# A minibinder against an outer membrane beta-barrel protein

The target is an outer membrane protein beta-barrel domain-containing protein.

Target sequence: MKKLLLIGALALLGANVNAQESHFKIGGHVGLPVGDAGDTYAFNAGVDVAYTWQIAEHFELGATTGYSHYFGKEIKTPELNFMGSVIIPSISYKSNVGSIPVAATAQYTFEGGFNVGADLGYAFLTGDADGGGFYYQPKVGYTFAEKHTIFAGYKGISKDGYELSTVSIGYAYKF

Starting binder sequence: SKAEEKAEIYKIYQEEKKVVRLEFMKNMKDMREAYPGKKNAKKRKAIKKQLLRERNFNYVVLRQMREQAEALVDQ

Predicted starting complex, target first:
Amino acid sequence: MKKLLLIGALALLGANVNAQESHFKIGGHVGLPVGDAGDTYAFNAGVDVAYTWQIAEHFELGATTGYSHYFGKEIKTPELNFMGSVIIPSISYKSNVGSIPVAATAQYTFEGGFNVGADLGYAFLTGDADGGGFYYQPKVGYTFAEKHTIFAGYKGISKDGYELSTVSIGYAYKF
Amino acid sequence: SKAEEKAEIYKIYQEEKKVVRLEFMKNMKDMREAYPGKKNAKKRKAIKKQLLRERNFNYVVLRQMREQAEALVDQ
Repeated sequence: MKKLLLIGALALLGANVNAQESHFKIGGHVGLPVGDAGDTYAFNAGVDVAYTWQIAEHFELGATTGYSHYFGKEIKTPELNFMGSVIIPSISYKSNVGSIPVAATAQYTFEGGFNVGADLGYAFLTGDADGGGFYYQPKVGYTFAEKHTIFAGYKGISKDGYELSTVSIGYAYKF
Repeated sequence: SKAEEKAEIYKIYQEEKKVVRLEFMKNMKDMREAYPGKKNAKKRKAIKKQLLRERNFNYVVLRQMREQAEALVDQ
């Protein structure tokens, strides 16, 4: 009951004149996994799609999704040795993981083009993973020529008692 | 049909991945209960690293087993 009222109130707020101006955005990002993620993955790259409404003069609110791929490091298992002989050999493998975020995105743009923003929602994991987690990306950026945004973000997926964290740089084009 | 056989293989693969995830979640919980507090922070970090490595290895093994089973269907 209260959730339906809140959703309804947000929809009504989005219906005012400035909120009807909308933006379609396509972009991409690259990143370096850090922390626990840096032990498993060497590199991250992906594509972004967003649809936002200009709900106030400087403020956009909308939805974002995309695909982001985590390229695994080579990981070796330990050997088991007994009396100077290898009983269980070391083997190597790489983890291949993708993520598909479904998130709300918000952006505030200052005079001159500097902006701050964040994405919040959920990310589904694919490949050598199962399930998903809470998705977040605080970010800062700069928009020039009204259509081009370069941003830097700290992208995280929190799940199962650990965090998949990435420092990223990206670009978005507004149609 | 080959398509039906591959669909069954993929279903099994998905179910086995869920088992891997649930065991990881259980082991993480057990670790936090066994080693609480700031004095154990370094020990928890080491155990977490090992549990993540084990989970990731099991996911890779499951993918390889699925791929081998699919290849047998195609023969």

All structures and binding outcomes here are computed, and none has been measured.

## Contacts along both binder helices

Q: Step 1 combines K17R, L52R and F57H. The binder's Lys17 hydrogen-bonds to the target backbone at Gly127 and Ala129 and rests against Asp130. Its Leu52 lies on target Asp36 and Tyr162, and its Phe57 on target Thr77, Ile91 and Tyr93. How does the design fare?

A: Predicted binding is much weaker, so the starting design remains the running best. No reliable bound structure emerges. Making hydrophobic contacts polar may be costly, but no substitution can be singled out.

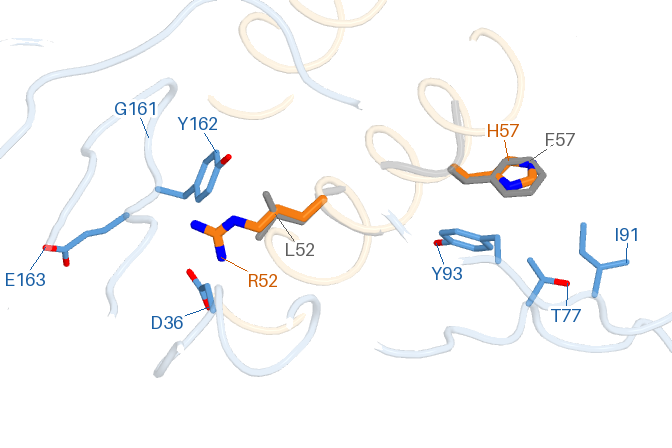
F57H and L52R overlaid on the earlier pose near target Asp36, Ile91, Tyr93 and Tyr162, with old side chains gray, new ones orange and target residues blue. Only one of the repeated predictions is pictured each time, with dashes for its possible hydrogen bonds; the text goes by what most predictions agree on, which may be fewer bonds.

Q: Step 2 makes M25Y, Y59S and V60H. On binder helix 1, Met25 touches target Asp160. On helix 2, Tyr59 covers target Asp128, Ala129 and Asp130, while Val60 meets target Tyr93, Ser95 and Asp128. What follows?

A: The set is predicted to be very harmful and is dropped. The binder's placement becomes uncertain. Serine may be too small to replace the ring, or histidine too large for the valine's space.

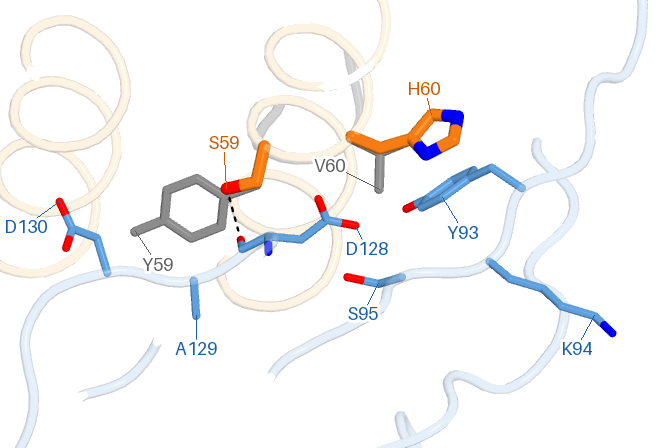
V60H and Y59S beside target Tyr93, Ser95, Asp128 and Asp130.

Q: Step 3 tries R32W, K48E and F57Q. Binder Arg32, on helix 1, only grazes target Gly161. On helix 2, Lys48 forms a salt bridge with target Asp36, and Phe57 sits against target Thr77, Ile91 and Tyr93. What is the effect?

A: Predicted binding is far weaker, with no dependable pose, and the running best stands. Glutamate could repel target Asp36, and glutamine offers less hydrophobic surface than phenylalanine, though these effects are not separated here.

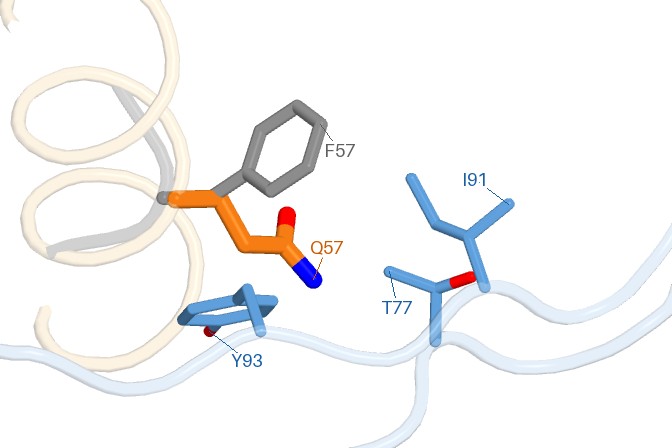
F57Q overlaid on the earlier pose, with target Thr77, Ile91 and Tyr93.

## Basic side chains facing the target's aspartates

Q: Step 4 is R21K. Arg21, on binder helix 1, contacts target Asp130, forms a salt bridge with target Asp160 and lies near the like charge of target Lys159. How does lysine compare?

A: Predicted binding is weaker, so arginine stays. Lys21 pairs with Asp130 and remains near Lys159, but both it and binder Phe24 lose contact with Asp160. Binder Arg55 is also no longer close to Lys159. Since the charge is unchanged, arginine's longer reach and broad, flat tip probably matter.

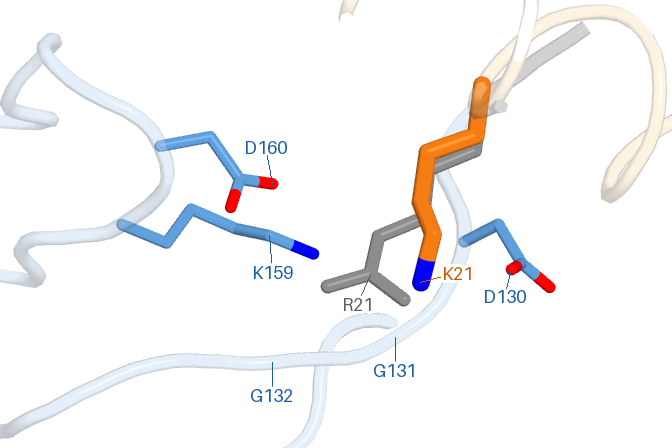
R21K among target Asp130, Lys159 and Asp160.

Q: Step 5 is K17E. From binder helix 1, Lys17 reaches the backbone of target Gly127 and Ala129 and lies against Asp130. What does the substitution do?

A: It is predicted to be very harmful and is not kept. The complex cannot be modelled with confidence. Glutamate cannot donate hydrogen bonds to backbone carbonyls, and this acidic target loop probably repels it.

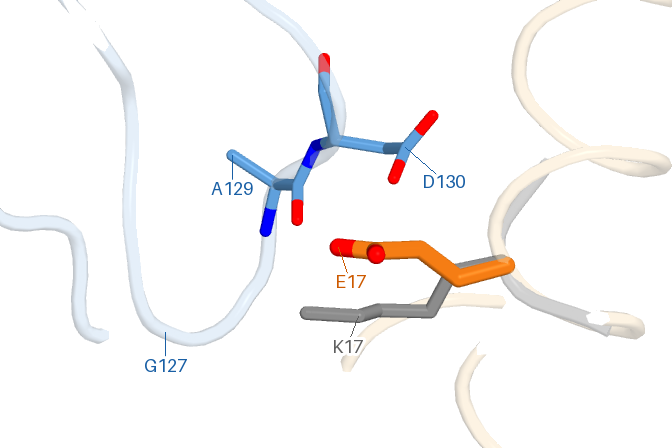
K17E overlaid on the earlier pose, with target Gly127, Ala129 and Asp130.

Q: Step 6, K48Y, replaces the helix 2 lysine that pairs with target Asp36. What happens?

A: Much weaker binding is predicted, and Lys48 is retained. There is no trustworthy pose to inspect. The loss of a positive charge near Asp36, or a poor fit for the rigid ring, could be responsible.

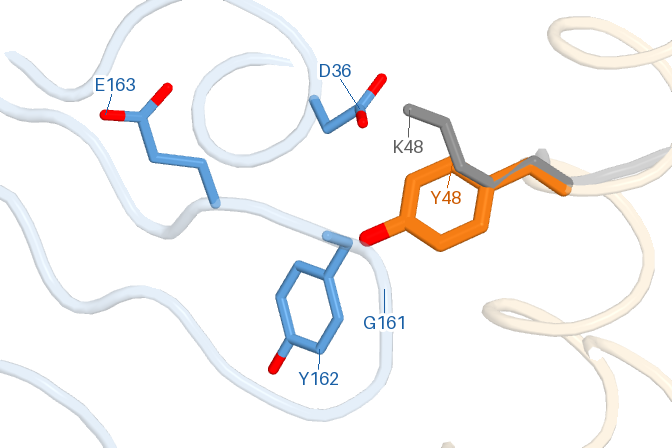
K48Y overlaid on the earlier pose, near target Asp36, Gly161 and Tyr162.

## Around target Asp130 and Asp160

Q: Step 7 is M25P, at the helix 1 methionine that leans on target Asp160. Which way does the prediction move?

A: Predicted binding is stronger, and M25P enters the running best. Pro25 still touches Asp160. Binder Arg21 and Phe24 leave that residue, and Arg21 forms a salt bridge with target Asp130 instead. Proline often bends or disrupts a helix, so a local change of shape may favor this arrangement.

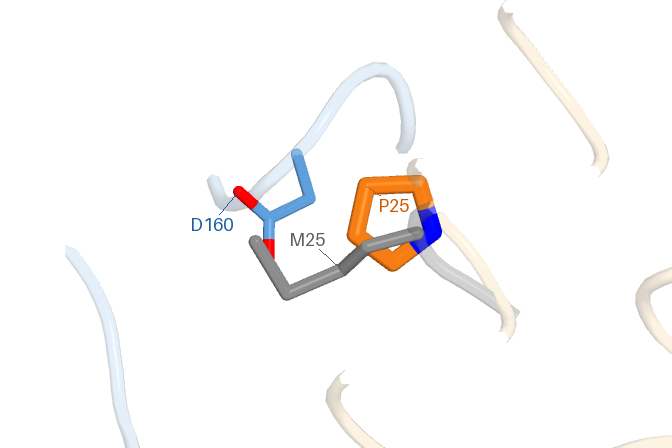
M25P next to target Asp160.

Q: Step 8 adds R21K, F24P and L52Y. Binder Arg21 now pairs with target Asp130 and touches Gly131 beside it. Binder Phe24 and Leu52 both meet target Tyr162, and Leu52 also reaches target Asp36. What is the result?

A: Predicted binding is much weaker than for the running best, and the set is discarded. Lys21 has no salt bridge and sits near the positive target Lys159, Pro24 makes no lasting contact, and Tyr52 keeps only Tyr162. Binder Arg55 also leaves Tyr162, and binder Asn56 loses a hydrogen bond to target Thr40. R21K was unfavorable alone and may contribute again.

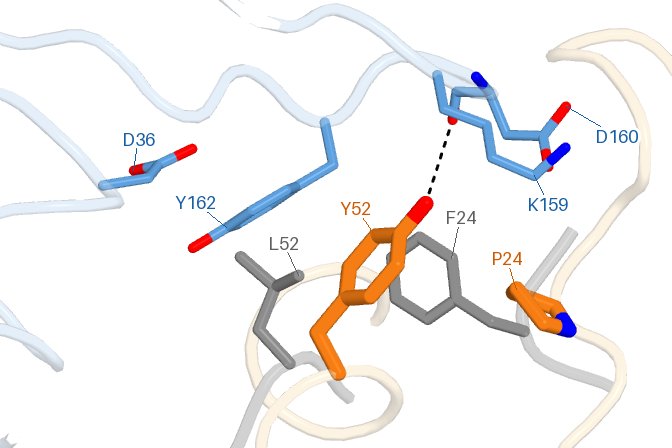
L52Y and F24P with target Asp36, Asp160 and Tyr162.

Q: Step 9 is R21Q, replacing the binder arginine that lies along target Asp130 and Gly131. How does glutamine fare?

A: It is predicted to be very harmful, so the running best is unchanged. Gln21 still touches Asp130, but the salt bridge and the Gly131 contact are gone. A shorter, neutral side chain seems to give up both attraction and packing.

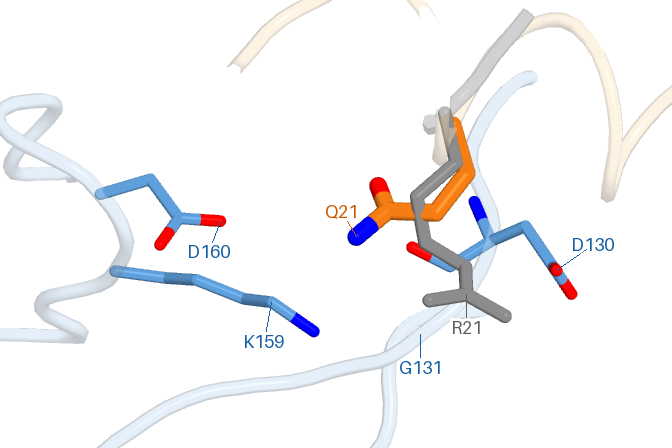
R21Q near target Asp130, Gly131 and Lys159.

Q: Step 10 combines K18R, R21E and Y59E. In the binder, Lys18 brushes target Asp130, Arg21 forms a salt bridge with it, and Tyr59 spans target Asp128 to Asp130. What is expected?

A: Far weaker binding is predicted, and none of the substitutions is kept. The binder finds no well-defined position. Repulsion between the new glutamates and the acidic loop is plausible, although each substitution's share is unknown.

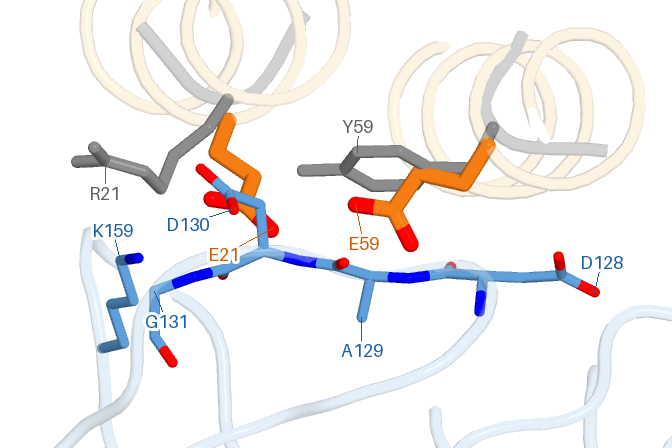
R21E and Y59E overlaid on the earlier pose, with target Asp128, Ala129, Asp130 and Gly131.

Q: Step 11, R21Y, puts a ring where the binder's arginine meets target Asp130 and Gly131. What is the outcome?

A: Predicted binding is weaker, and Arg21 stays. Tyr21 lies against both target residues but cannot form the salt bridge. The loss is smaller than with glutamine, which suggests that packing and charge each count: tyrosine supplies the former, lysine the latter and arginine both.

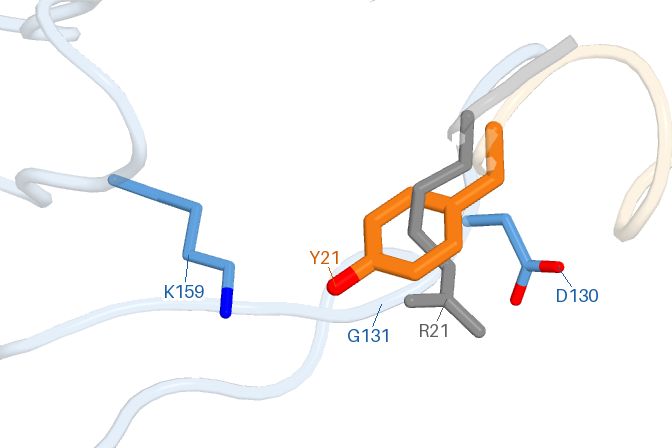
R21Y beside target Asp130, Gly131 and Lys159.

Q: Step 12 is K18F. Lys18, on binder helix 1, makes only glancing contact with target Asp130. How does the design respond?

A: The substitution is predicted to be very harmful and is rejected. No reliable pose results, and the lysine's faint contact does not explain so large an effect.

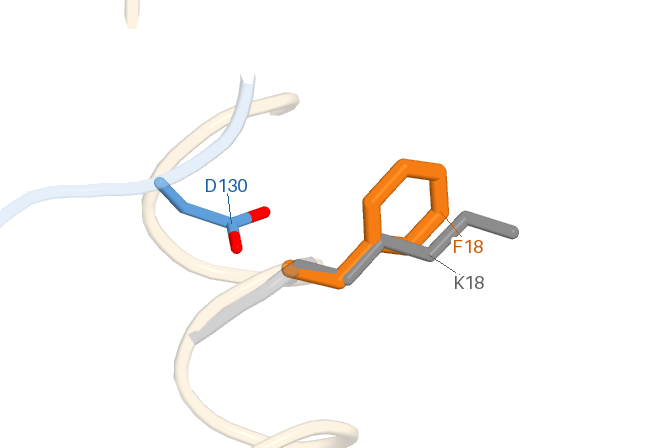
K18F overlaid on the earlier pose, with target Asp130.

## Helix 2 and target Tyr162

Q: Step 13 makes L52F, R55Q and L62A. Binder Leu52 touches target Asp36 and Tyr162, binder Arg55 also rests on Tyr162, and binder Leu62 has no consistent target contact. What do they do together?

A: The combination is predicted to be helpful and joins M25P in the running best. Phe52 fits against target Thr40 and Tyr162, while Gln55 and Ala62 make no lasting contact. Binder Phe24 regains target Asp160 as Pro25 draws away from it. The salt bridge from binder Lys48 to target Asp36 is lost, as is the hydrogen bond from binder Asn56 to Thr40.

The phenyl ring may fill the space by Tyr162 better, and removing Arg55 may ease repulsion from target Lys159. None of these substitutions is tested alone, so the gain belongs to the set.

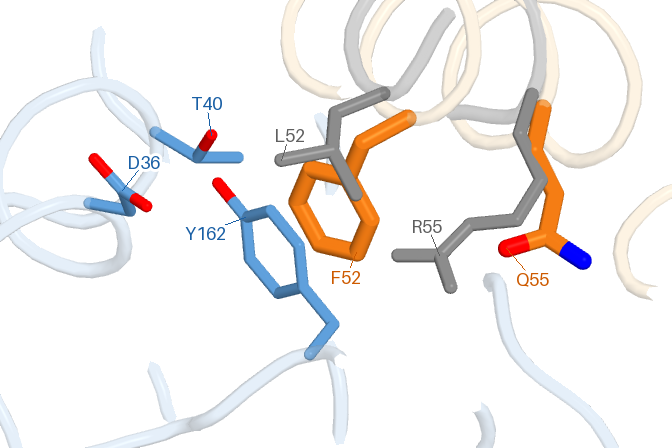
L52F and R55Q with target Asp36, Thr40 and Tyr162.

## Helix 1 and the target's loops

Q: Step 14 is K17T. Binder Lys17 still hydrogen-bonds to the backbone of target Gly127 and Ala129 and lies against Asp130. How does threonine compare?

A: Predicted binding is much weaker, so lysine is kept. Thr17 scarcely reaches Asp130 and makes none of those hydrogen bonds. Binder Lys48 and Arg63 also lose their bonds to the backbone of target Gly161 and Lys94, respectively. Renewed contacts from binder Phe24, Pro25 and Lys48 to target Tyr162, Asp160 and Asp36 do not compensate. Together with K17E, this suggests that position 17 needs a long, positive hydrogen-bond donor.

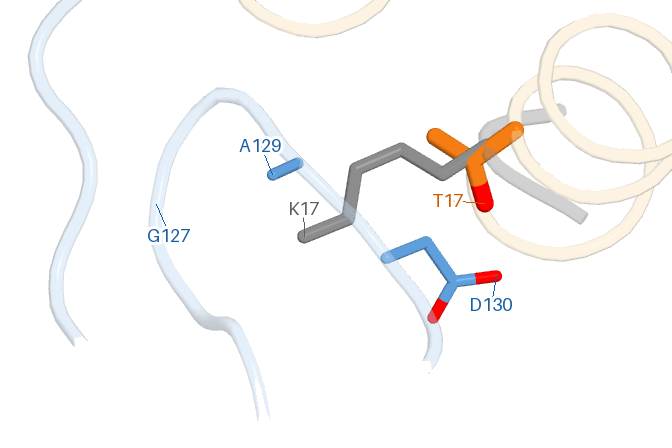
K17T with target Gly127, Ala129 and Asp130.

Q: Step 15 is P25A. In the running best, binder Pro25 only skims target Asp160. What does alanine do?

A: Weaker binding is predicted, and proline stays. Ala25 touches Asp160 just as lightly. Elsewhere, binder Arg21 comes near target Lys159, and binder Met28 meets target Gly161. Binder Lys48 gives up its Gly161 hydrogen bond and replaces binder Lys49 as the partner of target Asp36. With both methionine and alanine faring worse, proline probably acts through helix shape more than direct contact.

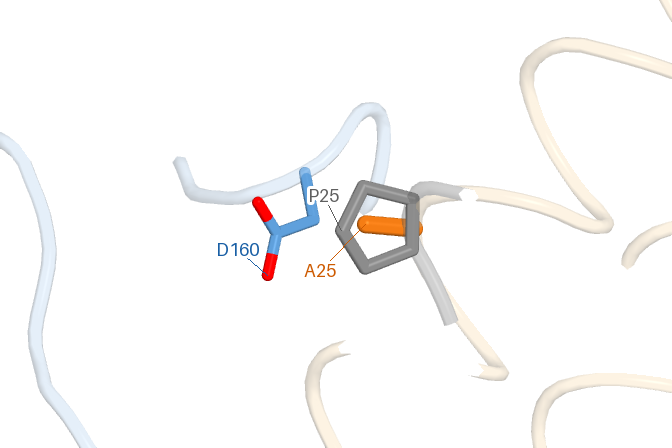
P25A next to target Asp160.

## The whole interface

The best design overall comes from step 13 and carries M25P, L52F, R55Q and L62A. Its predicted binding is much stronger than that of the starting design, and its interface is modelled with confidence.

Final binder sequence: SKAEEKAEIYKIYQEEKKVVRLEFPKNMKDMREAYPGKKNAKKRKAIKKQLFREQNFNYVVARQMREQAEALVDQ

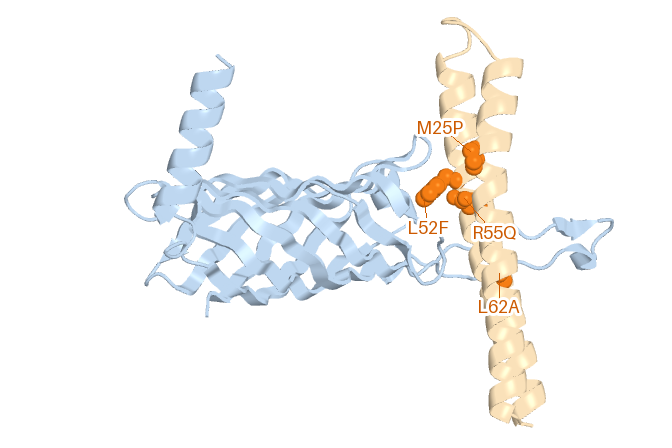
The final complex, with the target pale blue, the binder pale orange and the side chains that differ from the start as orange spheres.

The predictions favor long, positive side chains facing the target's acidic loop from Gly127 to Asp130. Binder Lys17 bonds to its backbone and binder Arg21 pairs with Asp130, and every replacement tried at either position is predicted to be harmful. The binder's Tyr13, Tyr59, Val60 and Arg63 also engage this loop, and its Phe57 lies on target Tyr93, though none of these is tested individually.

Elsewhere on the binder, the predictions favor proline at 25 and lysine at 18 and 48. In the final design, Lys48 bonds to the backbone of target Gly161, while its neighbor Lys49 pairs with target Asp36 and Asp39. Phenylalanine at binder position 52 suits target Thr40 and Tyr162, at least when accompanied by R55Q and L62A.

The predictions disfavor acidic side chains facing the target's aspartates, shorter or neutral ones at binder positions 17 and 21, and aromatic rings at 18 and 48. Polar replacements for binder Phe57 and Val60 also look unfavorable, although that evidence comes only from combined substitutions.